Mutations in a nanobody directed at a Listeria DUF961 family protein

The starting design is a 121-residue nanobody modelled against a DUF961 family protein from Listeria, with its CDR2 and CDR3 loops making most of the contacts. Nothing was assayed, and all structures and effects on binding are model predictions. Numbering is sequential along each chain and follows no antibody scheme.

Target: MEKIALKASEMNLVFGGKDESKDVYAGYGRARQLTHRYIRAFGADFPSGADILIPASAGEKELKYKTKIRLVNPYAVPATRRIDSNNALVDWTIHVDDVIPF

Starting design: QVQLQESGGGLVQAGGSLRLSCAASRSILSIYMMNWYRQPPGMQRELVATIFVGDLTWYADSVKGRFTISRDRARNTVYLQMNSLKPEDTGVYYCNAQRKIGPGSGTLAYWGQGTQVTVSS

Co-folded model of the target and the binder:
């Protein structure tokens, strides 16, 4: 499935919270390293919420609930997840270079 | 269940225009995004244009500035206006819907049967 580059200027998003259980790591055991931080955002195109992954190199963000945010270089990435042998869902995640409050 | 029916394909000379329609069965309120794909002769299916539930749009580089995706919510129909058509736009065009099943992030995909577009030089 195709990655979809999004136009940041056309997205109207507000911060909806963190969920550290969805942060992404690489490596093993104590060598495991945080690679991406997860946040949730809400907007007209994402009424159930947008799942956003931010590179750890962009730093930790201090965001308040409902703060307006702008995404840097956003693109939507689909991933197929099987429910059983005959059924699958597509999970959508937005990858960004950074998130900026404004 | 969502059923999708494409229409509006045909034979057109290079430089011409066509408007494709994709009529969805009655319930599209849970549609997360609607897509147009195309399959050129002997090639893999490729994504051409996307419209999200809030009208955010995306286009493949090969069609930017020539194609416009739009929606009529009252008619449960999505359109692809194709202008300045080129022979390389030839292919079967498929409508695709990504329907949100519940409060999670997952979607279920539905496909139309396709409509042929042929652009002669």
């Amino acid at each position: 499935m195709e990655k979809i580059a999004l136009k940041a200027s056309e997205m109207n998003l507000v911060f909806g919270g963190k969920d550290e259980s969805k942060d992404v790591y690489a490596g093993y055991g104590r060598a495991r390293q945080l690679t991406h931080r997860y946040i949730r955002a809400f907007g007209a195109d994402f009424p159930s919420g947008a799942d956003i992954l931010i590179p750890a190199s962009a730093g930790e963000k201090e965001l308040k609930y409902k703060t307006k945010i702008r995404l840097v270089n956003p693109y939507a990435v689909p991933a197929t997840r099987r429910i059983d042998s005959n059924n699958a869902l597509v999970d959508w995640t937005i990858h960004v270079d950074d998130v900026i409050p404004f | 269940q969502v059923q999708l029916q494409e229409s509006g394909g045909g034979l057109v000379q290079a430089g011409g225009s066509l408007r494709l329609s994709c009529a969805a069965s009655r319930s599209i309120l849970s549609i997360y995004m609607m897509n147009w794909y195309r399959q050129p002769p002997g090639m893999q299916r490729e994504l051409v244009a996307t419209i999200f539930v809030g009208d955010l749009t995306w286009y493949a580089d090969s069609v930017k500035g020539r194609f416009t995706i739009s929606r009529d919510r009252a008619r449960n129909t999505v359109y692809l206006q194709m202008n300045s058509l080129k022979p390389e736009d030839t292919g079967v065009y498929y409508c695709n819907a990504q329907r949100k099943i519940g409060p999670g992030s997952g979607t279920l995909a539905y496909w139309g049967q396709g409509t042929q577009v042929t652009v002669s030089s």

CDR2 lies against the target's N-terminal segment and a loop around target Asp45, to which the backbones of binder residues 54 to 56 hydrogen-bond. CDR3 runs along the target strand bearing Leu89, Val90 and Trp92, while CDR1 touches target Phe46 and Trp92. Each mutant is made from the best design so far and compared with it.

The mutation p.Phe52Trp is predicted to make the nanobody bind better. The larger CDR2 ring keeps its contacts with target Leu6, Asp45 and Phe46 and also reaches Ile4, probably covering this largely hydrophobic patch more fully. Trp52 is carried forward.

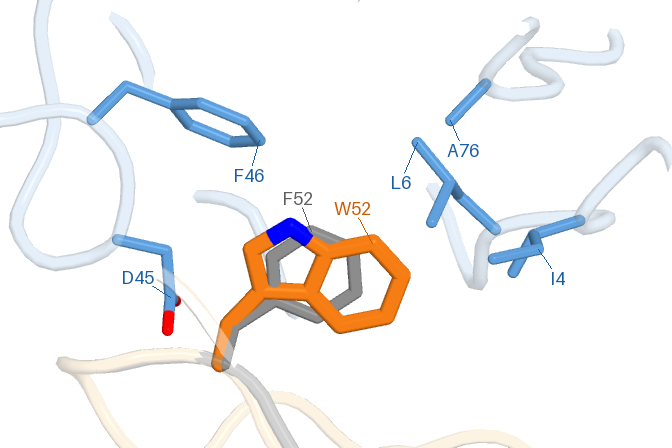
Close-up of p.Phe52Trp with target Ile4, Leu6, Asp45, Phe46 and Ala76, showing the old side chain in gray, the new one in orange and the target in blue. Only one of the repeated predictions is pictured each time, with dashes for its possible hydrogen bonds; the discussion ignores those that don't recur across predictions.

With p.Thr50Ser, predicted engagement with the target fades. Thr50 in CDR2 only grazes target Ile4, yet removing its methyl group leaves no reliably modelled pose. So light a contact does not explain the loss, and Thr50 stays.

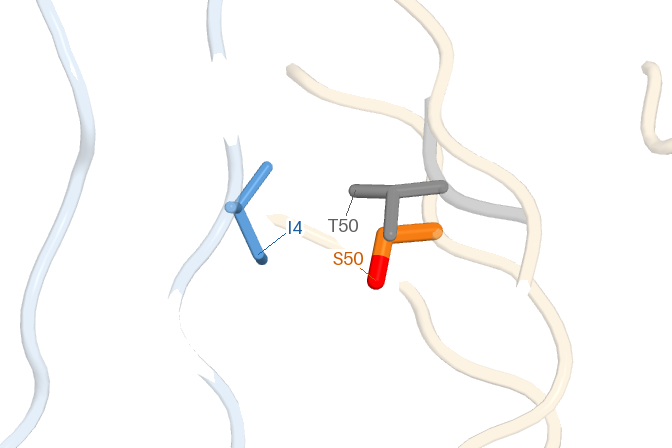
Close-up of p.Thr50Ser with target Ile4.

The p.Asp55Gly/p.Gly106Arg mutant is predicted to bind better. In CDR3, Arg106 replaces a glycine that hardly met the target, resting on target Leu89 and forming a salt bridge with Asp91, despite the like charge of nearby Arg81. Binder Ser105 gains hydrogen bonds to the backbones of target Gly49 and Trp92. In CDR2, Gly55 keeps the backbone bond to target Asp45 while shedding a negative charge near it. Either mutation could help, and both are kept.

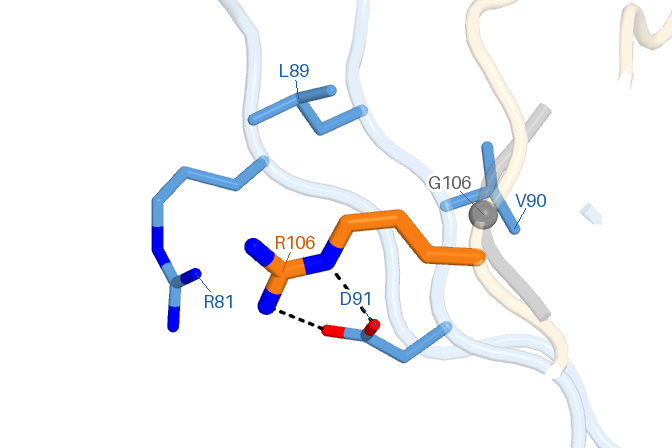
Close-up of p.Gly106Arg with target Arg81, Leu89, Val90 and Asp91.

In the case of p.Tyr32Gly/p.Gly54Tyr, predicted binding suffers greatly. CDR1 position 32 loses its packing against target Phe46 and Trp92, while Tyr54 in CDR2 adds contact with target Ala44 and Asp45 and retains the backbone bond. This mutant cannot separate the two effects, and both mutations are dropped.

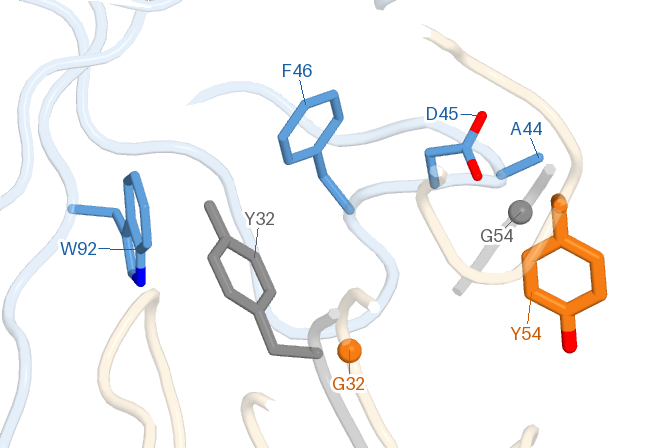
Close-up of p.Tyr32Gly/p.Gly54Tyr with target Ala44, Asp45, Phe46 and Trp92.

If p.Gln98His is made, the nanobody is expected to bind about equally well. In CDR3, the glutamine's hydrogen bond to target Trp92 gives way to wider packing against Met1, Val90 and Trp92. The trade appears even, and the mutation is not adopted here.

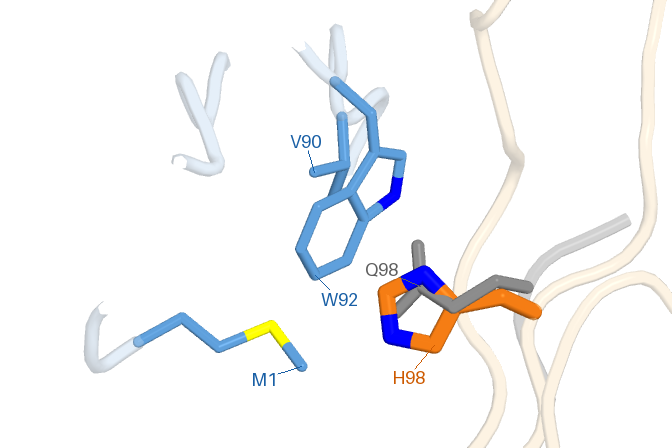
Close-up of p.Gln98His with target Met1, Val90 and Trp92.

In this binder, p.Gly104Asn does not appreciably alter predicted binding. The CDR3 glycine brushes target Asp51, and the asparagine merely brushes Lys22, suggesting that a side chain here finds little to hold. Gly104 remains.

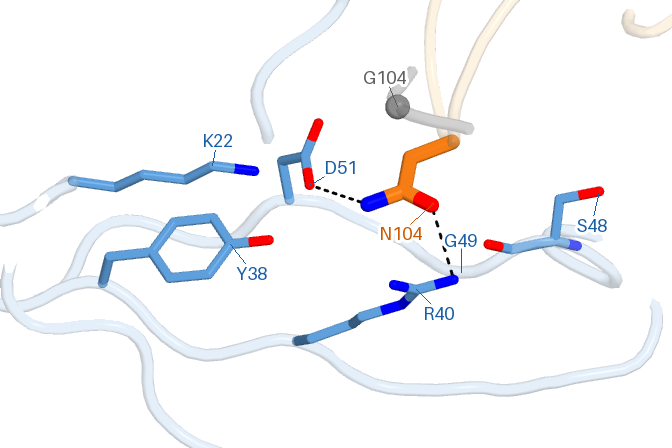
Close-up of p.Gly104Asn with target Lys22, Tyr38, Arg40, Ser48, Gly49 and Asp51.

The CDR3 pair p.Lys100Leu/p.Ser105His makes predicted binding worse. Leu100 gains a backbone hydrogen bond to target Ser48, which the lysine only skimmed. His105, however, has no stable contact, whereas the serine bonded to target Gly49, Asp51 and Trp92. A ring may not fit where the small hydroxyl did, though neither mutation is isolated. Both are discarded.

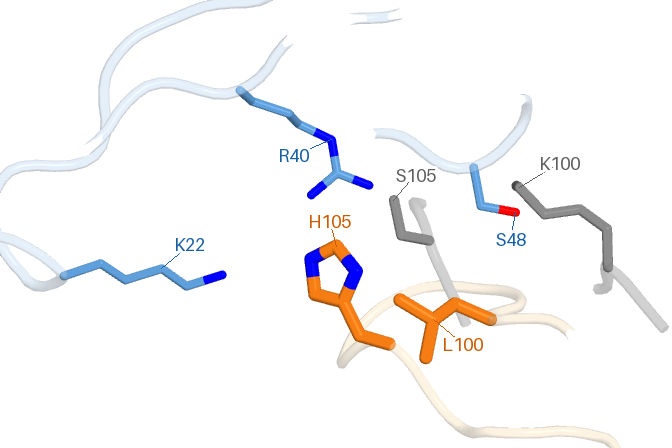
Close-up of p.Lys100Leu/p.Ser105His with target Lys22, Arg40 and Ser48, the old binder overlaid on the new pose.

With p.Gly54Met, modelled engagement fades sharply. Like tyrosine, methionine adds packing on target Ala44 and Asp45 and preserves the backbone bond, so the contacts do not account for the decline. The CDR2 turn may need a backbone shape that only glycine adopts easily. Gly54 is retained.

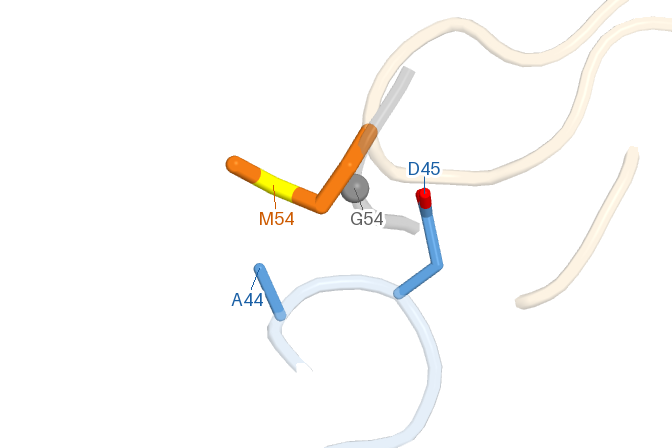
Close-up of p.Gly54Met with target Ala44 and Asp45.

The p.Leu108Ser mutant is predicted to bind worse. Leu108 in CDR3 rests against target Leu89, whereas serine makes no lasting contact and the nanobody adopts a different pose. A hydrophobic side chain probably helps seat the loop, and the leucine stays.

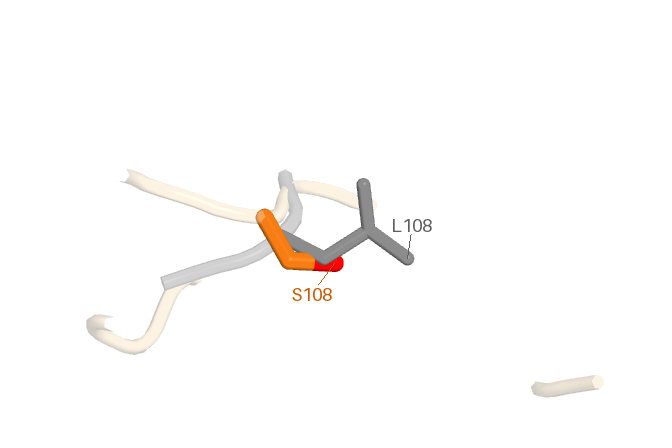
Close-up of p.Leu108Ser, the old binder overlaid on the new pose, with no target residue near enough to draw.

For p.Tyr32Leu/p.Leu56Trp, predicted binding suffers. Leu32 only lightly touches target Asp45 and Trp92, in place of the tyrosine's aromatic packing. In CDR2, Trp56 reaches target Leu6 and Lys7 and hydrogen-bonds to Glu10, but gives up the leucine's contact with Met11 and its backbone bond to Asp45. Binder Ser105 also loses its bond to target Asp51. Either mutation could be responsible, and the pair is set aside.

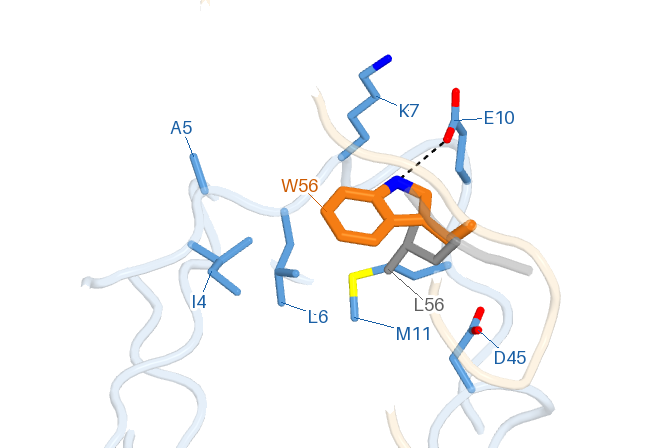
Close-up of p.Leu56Trp with target Ile4, Ala5, Leu6, Lys7, Glu10, Met11 and Asp45.

If p.Gly54Asn/p.Thr107Val is introduced, the nanobody is expected to bind far worse, and no dependable pose emerges. Valine lacks the hydroxyl with which Thr107 in CDR3 hydrogen-bonds to target Trp92. Replacing Gly54, beside target Asp45, has already proved costly on its own, so the share due to valine is unknown. Neither is kept.

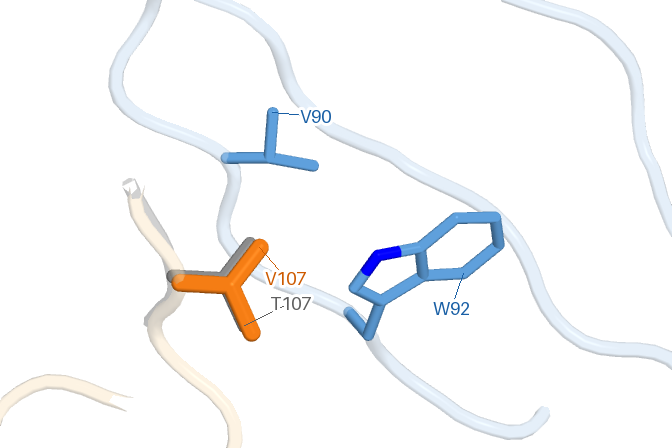
Close-up of p.Thr107Val with target Val90 and Trp92.

In this binder, p.Trp58Tyr boosts predicted binding. Both rings lie against target Ile4 and Ala5, so the contacts offer no explanation, although the smaller one may fit more easily between CDR2 and the target's N-terminal segment. Tyr58 joins the best design so far.

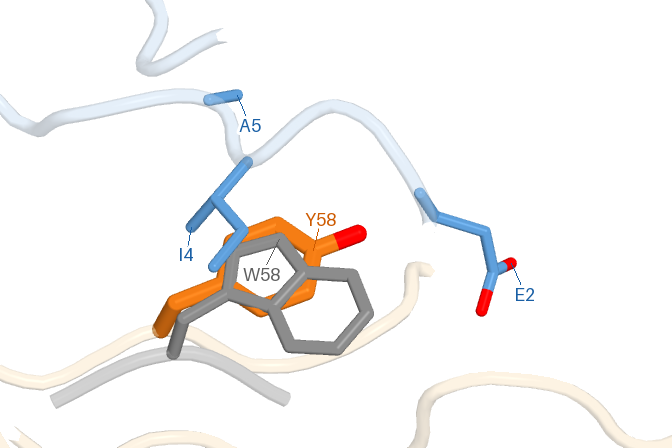
Close-up of p.Trp58Tyr with target Glu2, Ile4 and Ala5.

The mutation p.Leu108Phe makes little difference to predicted binding. Phenylalanine keeps the contact with target Leu89 and extends to Ile83 and Asn87, but binder Ile101 loses its own hold on Leu89. Together with the serine result, this suggests that hydrophobic character matters here more than added size. Leu108 remains.

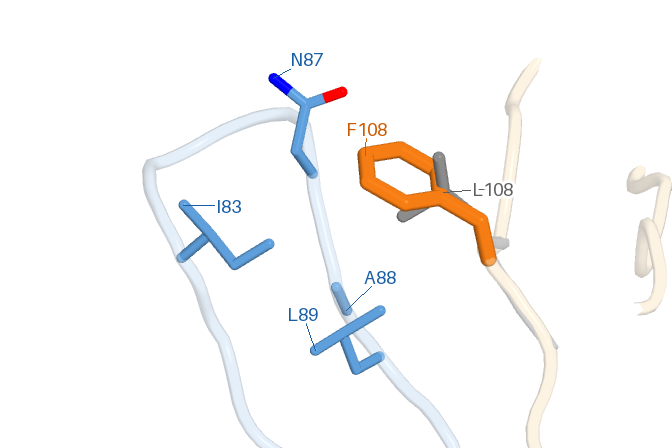
Close-up of p.Leu108Phe with target Ile83, Asn87, Ala88 and Leu89.

With p.Met33Leu/p.Gln98His, predicted engagement intensifies. Leu33 in CDR1 stays on target Trp92 but leaves Ile4, and His98 again spreads across target Met1, Val90 and Trp92. Binder Trp52 now also meets Trp92, while Lys100 bonds to target Ser48 and Tyr110 touches Asn87. Because His98 alone was neutral in an earlier design, the gain may come from Leu33 or from joint repacking around the target tryptophan. Both are carried forward.

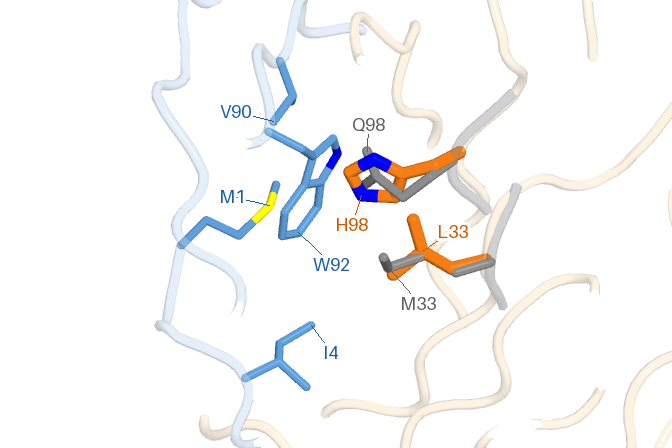
Close-up of p.Met33Leu/p.Gln98His with target Met1, Ile4, Val90 and Trp92.

The p.Tyr32Leu mutant is predicted to bind better. The tyrosine's packing on target Phe46 and Trp92 gives way to glancing contacts with Asp45, Pro47 and Trp92. Binder Gly104 gains a backbone bond to target Ser48, while Ser105 loses its bond to Asp51, so the smaller residue may let CDR3 settle differently. The same shifts appeared in p.Tyr32Leu/p.Leu56Trp, which points to Trp56 as that pair's liability, although the background has since changed. Leu32 is kept.

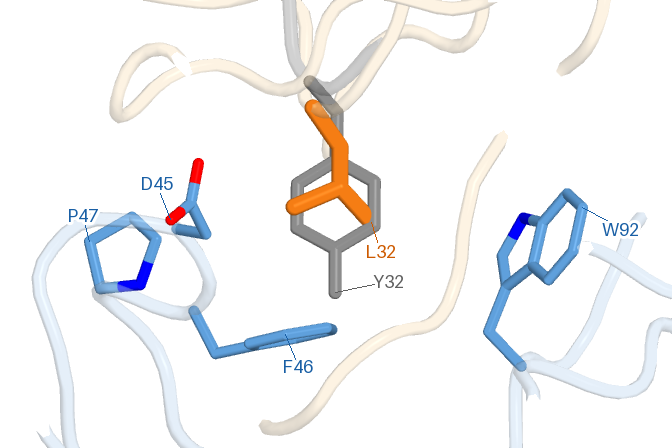
Close-up of p.Tyr32Leu with target Asp45, Phe46, Pro47 and Trp92.

As for p.His98Asp/p.Thr107Ile, predicted binding suffers severely. Asp98 still hydrogen-bonds to target Trp92 but loses the packing on Met1, Val90 and Trp92. Ile107 keeps the backbone pairing with target Val90 but neither bonds to nor packs against Trp92. Binder contacts with target Lys7, Ser48 and Leu89 also lapse. Both mutations plausibly loosen the hold on the tryptophan, and neither is adopted.

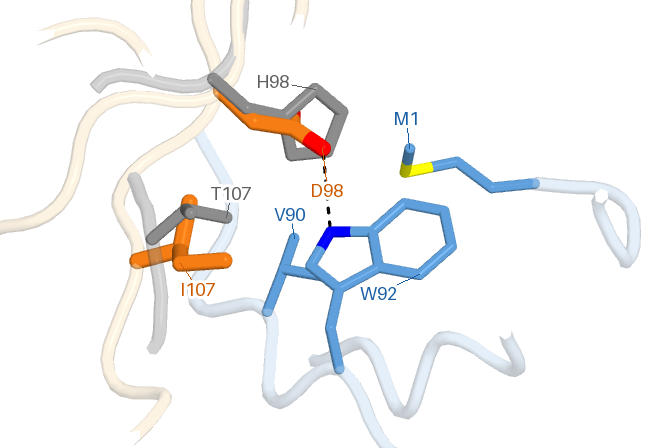
Close-up of p.His98Asp/p.Thr107Ile with target Met1, Val90 and Trp92.

The best design overall carries p.Tyr32Leu/p.Met33Leu/p.Phe52Trp/p.Asp55Gly/p.Trp58Tyr/p.Gln98His/p.Gly106Arg. It is predicted to bind far better than the starting design, and its interface is modelled with confidence.

Final design: QVQLQESGGGLVQAGGSLRLSCAASRSILSILLMNWYRQPPGMQRELVATIWVGGLTYYADSVKGRFTISRDRARNTVYLQMNSLKPEDTGVYYCNAHRKIGPGSRTLAYWGQGTQVTVSS

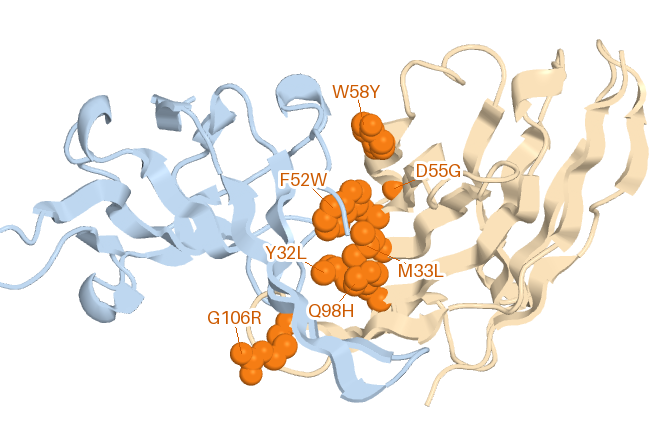
The whole final complex, with the target in pale blue, the binder in pale orange and side chains that differ from the start as orange spheres.

Against this target, the predictions favor a CDR2 that covers the patch at target Ile4, Leu6 and Phe46 and offers its backbone to Asp45. That means tryptophan at binder position 52, tyrosine at 58, threonine at 50, leucine at 56 and, above all, glycine at 54. They also favor a CDR3 that pairs with the strand from target Ala88 to Trp92, with a hydrophobic residue at 108. Leu32 suits CDR1, and the best design surrounds target Trp92 with binder Leu33, His98 and the small hydroxyl-bearing Ser105 and Thr107, while Arg106 meets target Asp91, though these five were never shown to help singly.

The predictions argue against a side chain at binder position 54 and against serine at 50 or 108. Less firmly, because these came in pairs, they disfavor bulky rings at 56 or 105, aspartate at 98 and loss of the hydroxyl at 107. Extra contact alone does not reliably improve predicted binding.